Student: The starting design is an 81-residue helical minibinder against DsrE, an archaeal sulfur reduction protein. How does it sit?

Target: MKGKEEYIAVVAKDVESQFEALRVALGAVLEEHKSDLYILNHELDFDYMKKICDDCPEEFEDNLEFLTDMRGHLYSNVKENEKYNFTTLSMDEIMKKLKEYNVVIPY

Starting binder: MSEEEEAKELKKKVFDAARELASEEERKKIDRAEKKVDKQIEKNPSKAIRFLRNLSKGPELLINMVTAPEKAPKSLRRKLQ

This is the structural model for those sequences.
């Protein structure tokens, strides 16, 4: 009906949550929302995702790049995630930014 | 064939396969998603092709993606002022 664009933050707090968080962020932007992805307190582990998903052939990194292509922003408090084009923010900065979203979805 | 034409052809294959598997409600989400992907194909067809090749590995992948936001726990959602 009347779609209202939402500004959404999806937050993954551990390695096991990261691929579902990305799916949520992508699904949101595919429904004409704006969605940013926050990875907190862990380094992204693409090899772990491939290990735990026998029937999950998609490449996480390609999906991550598509999210940014659709104007999703990538934030983390873990500097090592900069190799995947995340912007590093302190936890204090992240908490302030999370107040700017209409919806925050924690995983 | 141009990258844009290749992306559109791959998109059609991926989205048609997903629609055949999808429920009526899921199909509505797939239709909306296709419009967004069409715009991204125009902006950056090479990245769209990589994304679509990922989705072509199984018709359930697109369905899982477009339905993931509604499956997120609503009790964990917080509206910010």
């Amino acid at each position: 009906m009347k779609g209202k664009e939402e500004y959404i933050a999806v937050v993954a707090k551990d390695v096991e949550s990261q691929f579902e968080a990305l799916r949520v962020a992508l699904g949101a932007v595919l429904e004409e929302h704006k969605s940013d992805l926050y990875i907190l307190n862990h380094e992204l582990d693409f090899d772990y995702m491939k290990k735990i998903c026998d029937d999950c052939p998609e490449e996480f990194e390609d999906n991550l790049e598509f999210l940014t292509d659709m104007r999703g922003h990538l934030y983390s408090n873990v500097k090592e995630n900069e190799k995947y084009n995340f912007t590093t923010l302190s936890m204090d900065e992240i908490m302030k930014k999370l107040k700017e979203y209409n919806v925050v979805i924690p995983y | 064939m141009s990258e844009e034409e290749e992306a559109k052809e791959l998109k059609k294959k991926v989205f048609d396969a997903a629609r055949e598997l999808a429920s009526e409600e899921e199909r509505k989400k797939i239709d909306r998603a296709e419009k967004k992907v069409d715009k991204q194909i125009e902006k950056n067809p090479s990245k769209a092709i990589r994304f679509l090749r990922n989705l072509s590995k199984g018709p359930e992948l697109l369905i899982n993606m477009v339905t993931a936001p509604e499956k997120a726990p609503k009790s964990l959602r917080r509206k910010l002022q």

Tutor: Its second and third helices lie across the target's L30, F66 and M70, with R50 reaching the target's acidic D62 and E65. Its fourth helix runs past target V24, L26 and G27 toward I105 and P106. Every structure here, and every verdict on whether binding rises, falls or holds, is computed rather than measured.

Student: Each step makes swaps in the template, the best binder so far. If L61Y+M65W were built, would it beat the starting design?

Tutor: Probably not; it is predicted to fall far short. Binder L61 rests against target P57, a contact tyrosine loses. Tryptophan at 65 keeps target L26 but trades L30 for R23 and N63. The rings may fit poorly, though either swap could be responsible.

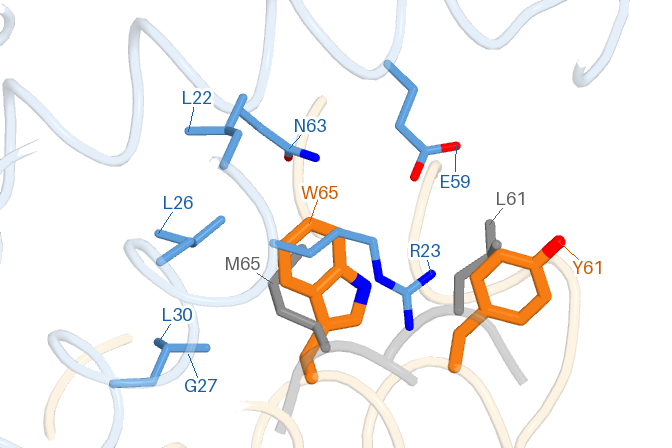
L61Y+M65W near target R23, L26, L30 and N63, with old side chains gray, new ones orange and target residues blue. The close-ups each come from a single predicted structure, whose polar contacts are dashed; only those that persist from model to model count as bonds in the text.

Student: Does P73Y+L80F reduce affinity?

Tutor: No, predicted affinity rises greatly, and this becomes the template. Binder P73 only grazes target Y107, whereas tyrosine reaches M1 and V103. F80 gives up leucine's contacts with target K99 and N102. The tyrosine's added nonpolar contact is a plausible cause, but the swaps come together.

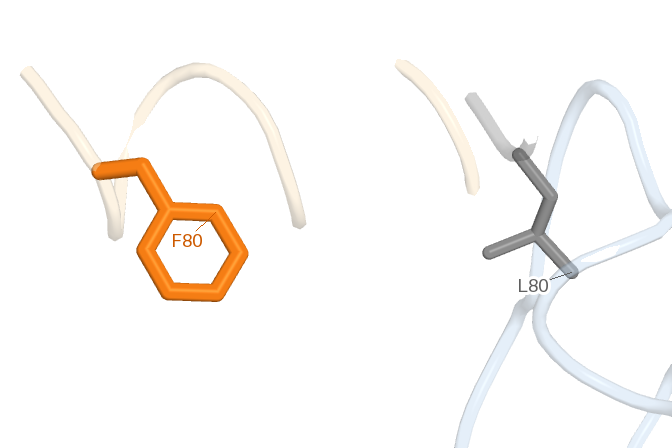
L80F, with the old binder overlaid on the new pose and no target residue near enough to draw.

Student: Would ordering V66I give me a better binder?

Tutor: No, an equivalent one is expected, so the template stays. Valine skims target G27, L30 and E31. The slightly longer isoleucine settles against L30, apparently for little benefit.

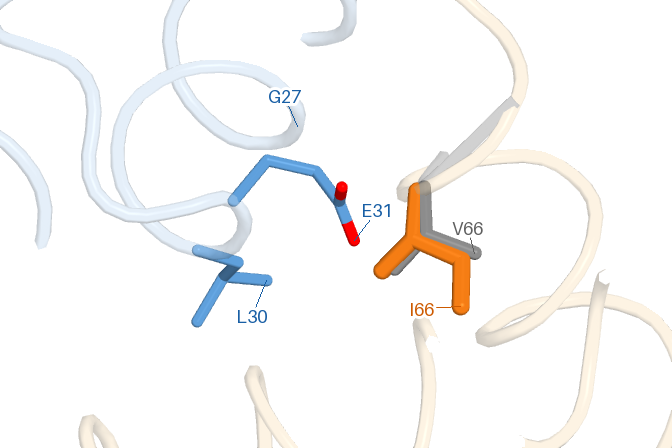
V66I beside target G27, L30 and E31.

Student: Does A33K+A48L favour or disfavour binding?

Tutor: It strongly disfavours it in the prediction, and no reliable bound arrangement emerges. In the template, binder A33 sits against target L30 and A48 brushes target F66. Longer side chains may crowd this hydrophobic patch.

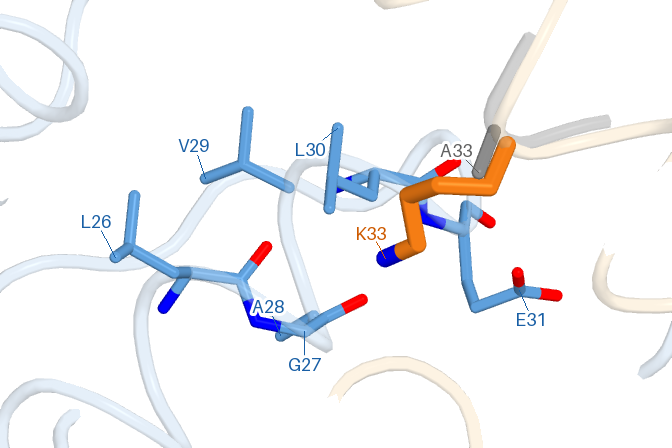
A33K overlaid on the template's pose, near target V29, L30 and E31.

Student: Does V66K tend to improve or spoil binding?

Tutor: It is predicted to spoil it badly, leaving the binder's placement uncertain. Target E31 might look like a partner for lysine, but G27 and L30 border the site too. Since isoleucine is tolerated, I infer that the spot suits nonpolar side chains better than a long, charged one.

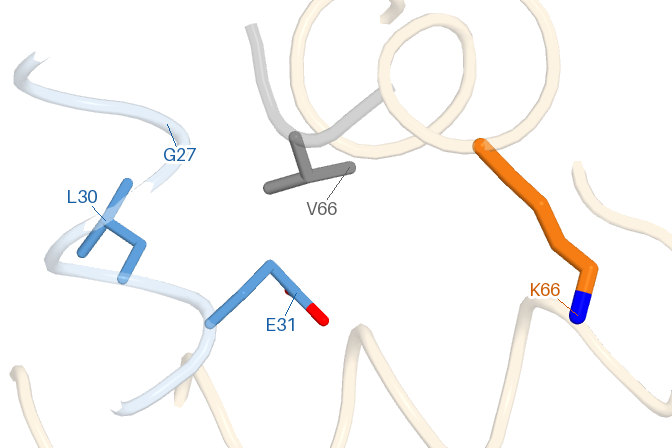
V66K placed on the template's pose, beside target G27, L30 and E31.

Student: Would an F51L variant beat the template?

Tutor: Probably not; its computed binding is far weaker. Both residues touch target F66, so the contacts alone don't explain it. Leucine may fill the space less well than a broad aromatic ring.

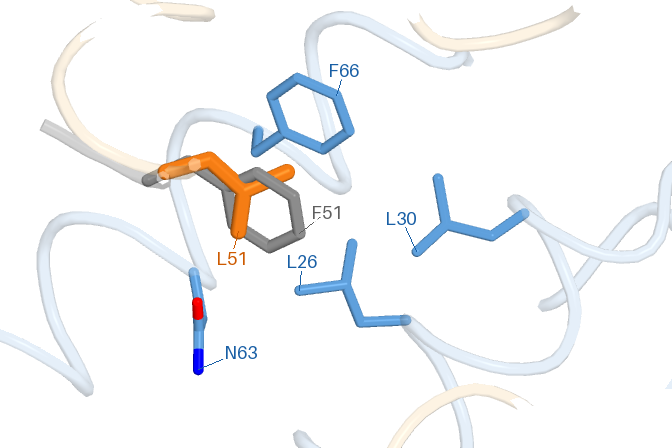
F51L among target L26, L30, N63 and F66.

Student: Does K29D+A48W lower affinity?

Tutor: Yes, modelled affinity drops sharply. Binder K29 lies against target E31, which aspartate hardly reaches. W48 presses on target L30 and F66, but the binder shifts, and its A33 and K36 lose L30. The large ring may gain its contacts by displacing others.

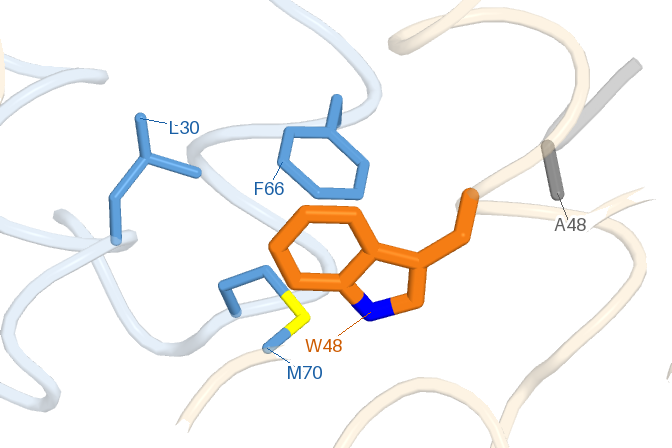
A48W beside target L30, F66 and M70.

Student: Would F51I be a better binder to order?

Tutor: No, it is predicted to be much worse, with no trustworthy docking. The template's phenylalanine meets target F66, and neither aliphatic replacement stands in for it. That suggests the ring's size or flat shape matters.

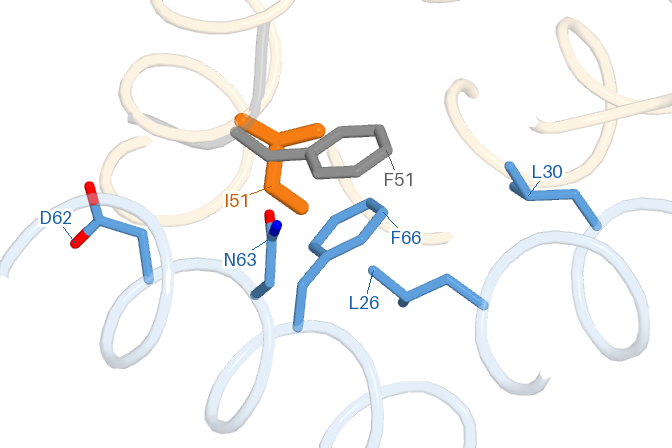
F51I superimposed on the template's pose, near target L26, L30 and F66.

Student: How does N54E+A68K bear on binding?

Tutor: It is expected to disfavour it heavily, and the complex becomes uncertain. Binder N54 touches target E59 and hydrogen-bonds to D62, so glutamate would put negative charge among acids. Lysine at 68 would need room where alanine meets target V24. Either could be the trouble.

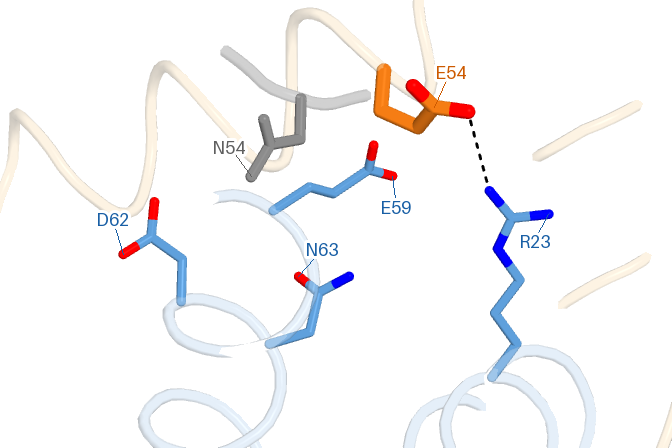
N54E near target R23, E59, D62 and N63.

Student: Does N44D+Y73P improve or spoil binding?

Tutor: It tends to spoil it, by the prediction. Binder N44 is at the fringe of target D69, and aspartate sets a matching charge there. Restoring proline at 73 exchanges target M1 and V103 for Y107. That fits a useful tyrosine, but charge repulsion could also explain the loss.

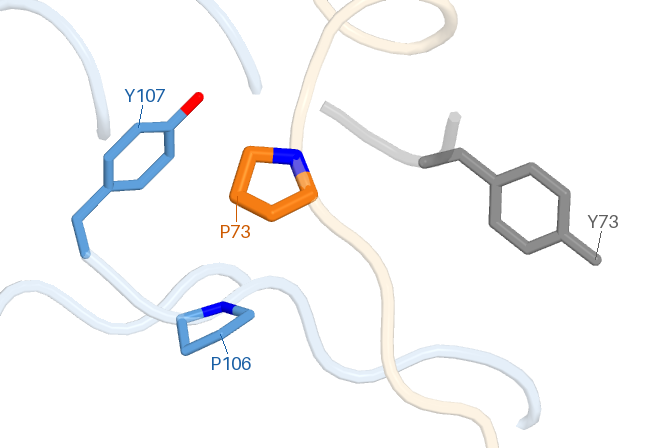
Y73P near target P106 and Y107, with the old binder overlaid on the new pose.

Student: Suppose K29A+R32E were built. Would it outdo the template?

Tutor: Probably not; it is predicted to trail far behind. Alanine at 29 loses most of its contact with target E31. Binder R32 forms a salt bridge with that same residue, whereas glutamate loses it and faces the target's own E32. This acidic edge seems to prefer positive partners.

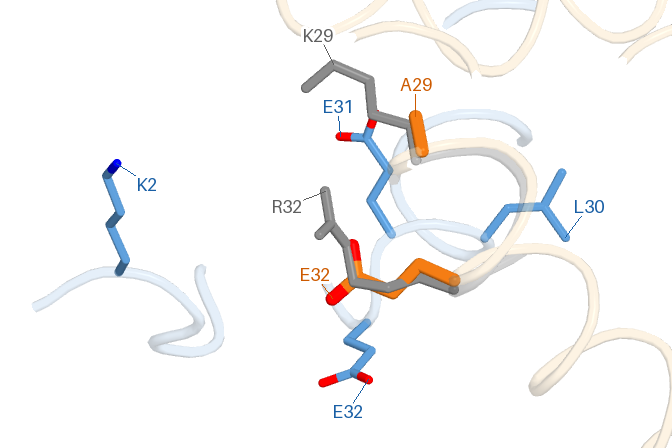
K29A+R32E near target K2, L30, E31 and E32.

Student: Does Q40H+A48Y weaken affinity?

Tutor: Yes, computed affinity falls steeply. Binder Q40 lies against target F66 and M70; histidine keeps M70 and hydrogen-bonds to D69, but leaves F66. Y48 touches all of these residues. The contacts look attractive and don't explain the drop, though crowding is possible.

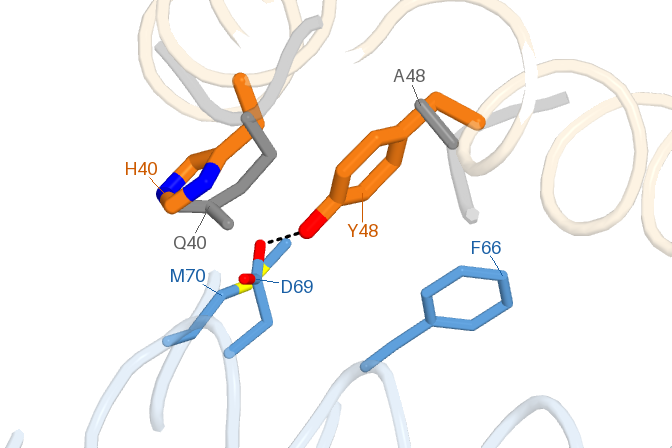
Q40H+A48Y beside target F66, D69 and M70.

Student: Would ordering V14L+A48V get me something better?

Tutor: No, a worse binder is predicted. Position 14 stays off the target, and valine at 48 only brushes target F66, as alanine does. Every variant enlarging 48 fares worse, which hints at limited room, but each carries another swap.

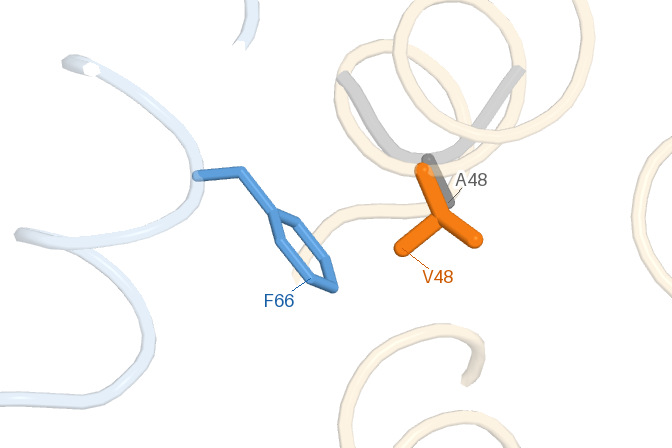
A48V beside target F66.

Student: Is N54H favourable or unfavourable for binding?

Tutor: Favourable in the prediction, so it joins P73Y+L80F in the template. Histidine keeps asparagine's contact with target E59 and its hydrogen bond to D62, while also lying against E58 and D62. The ring probably covers more of this acidic surface without bringing negative charge. As a lone swap, it earns the credit.

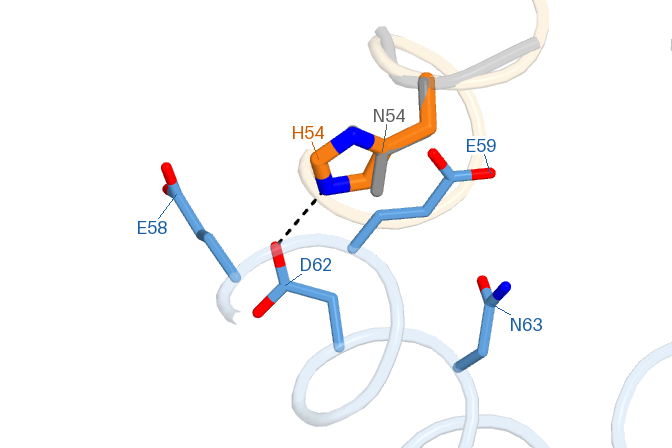
N54H among target E58, E59, D62 and N63.

Student: Would A33I+R50V tend to help or harm binding?

Tutor: It is predicted to harm it severely, with no dependable pose. Isoleucine adds bulk where binder A33 meets target L30, and valine cannot make R50's salt bridges to target D62 and E65. I can't separate those effects.

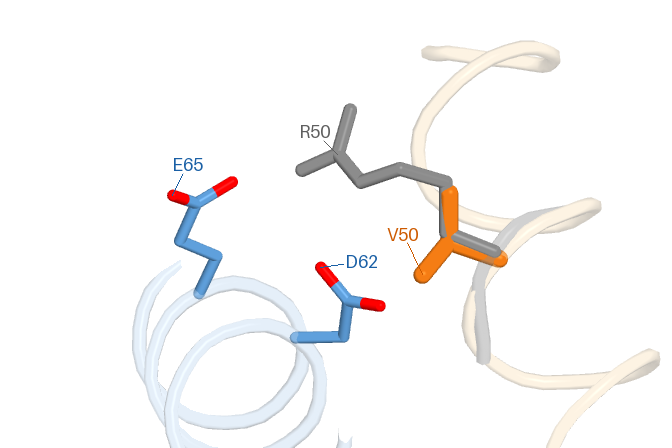
R50V set onto the template's pose, near target D62 and E65.

Student: If K47R+A72G were made, would it beat the template?

Tutor: Probably not; it is expected to fall short. Binder K47 forms a salt bridge with target D69, and arginine adds E65, but binder Q40 and K43 lose hydrogen bonds to D69's backbone. Glycine at 72 gives up most of alanine's contact with target I105 and may loosen the helix.

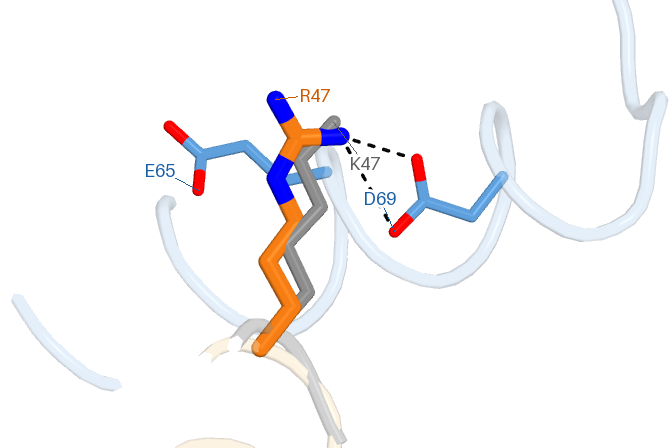
K47R beside target E65 and D69.

Student: Does R50K cost any affinity?

Tutor: No, predicted affinity seems steady, and the template stays. Lysine still lies against target D62 but lacks arginine's salt bridges to D62 and E65. Those bridges appear dispensable, at least while a long, positive side chain remains.

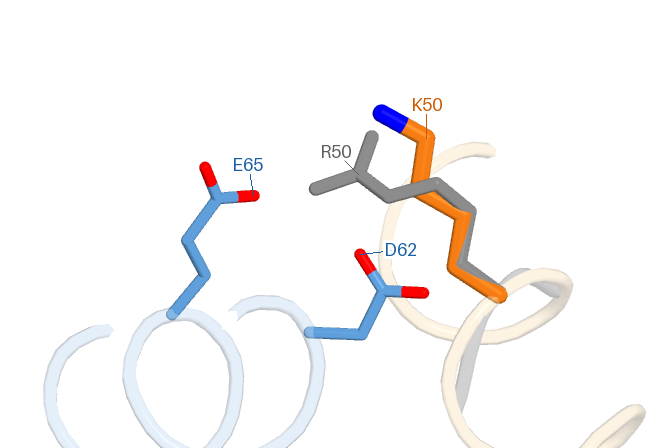
R50K beside target D62 and E65.

Student: Would R50K+S75N be a better order?

Tutor: No, the prediction is an equivalent binder. K50 again keeps only its contact with target D62, and neither serine nor asparagine at 75 engages the target. Neither swap is carried forward.

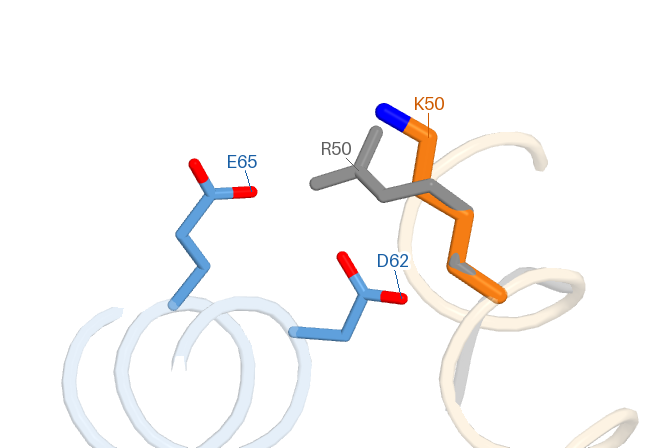
R50K, from the R50K+S75N variant, near target D62 and E65.

Student: Does Q81N favour or disfavour binding?

Tutor: Neither, as modelled. The binder's terminal residue makes no lasting contact with the target in either form, so shortening it presumably matters little.

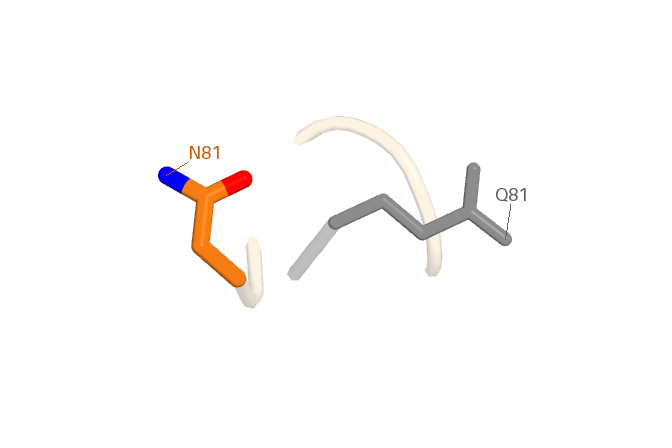
Q81N, with no target residue close enough to show.

Student: Which design comes out best overall?

Tutor: The one carrying N54H+P73Y+L80F. It is predicted to bind far better than the start, with a confidently modelled interface.

Its sequence is: MSEEEEAKELKKKVFDAARELASEEERKKIDRAEKKVDKQIEKNPSKAIRFLRHLSKGPELLINMVTAPEKAYKSLRRKFQ

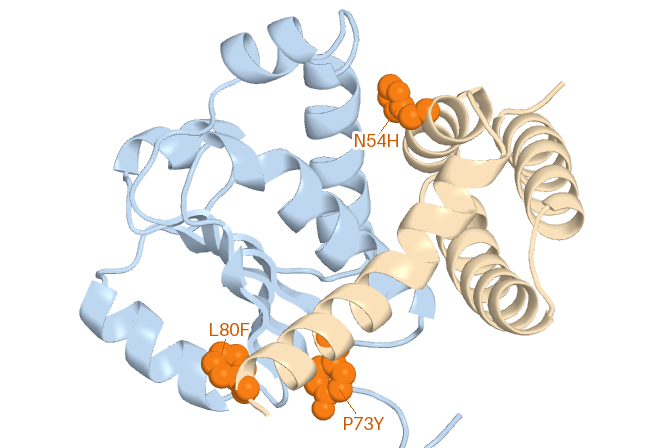
The whole final complex, target pale blue and binder pale orange, with side chains that differ from the start as orange spheres.

Student: So what does this target want from a binder?

Tutor: The predictions favour a close nonpolar fit bordered by polar and positive groups. Against the target's L26, L30 and F66, keep the binder's aromatic F51, flexible M65 and a valine or isoleucine at 66. Small alanines at binder 33, 48, 68 and 72 look safest, and tyrosine at 73 offers contact with target V103, though the evidence for these comes from paired swaps.

Along the target's acidic E58, E59, D62, E65 and D69, the predictions favour histidine at binder 54, arginine or lysine at 50, and retaining Q40 and K47. Binder K29 and R32 suit target E31. Avoid acids facing these acidic patches, lysine at binder 66, aliphatic replacements for F51, and extra bulk where the binder already fits closely, even when it promises more contacts.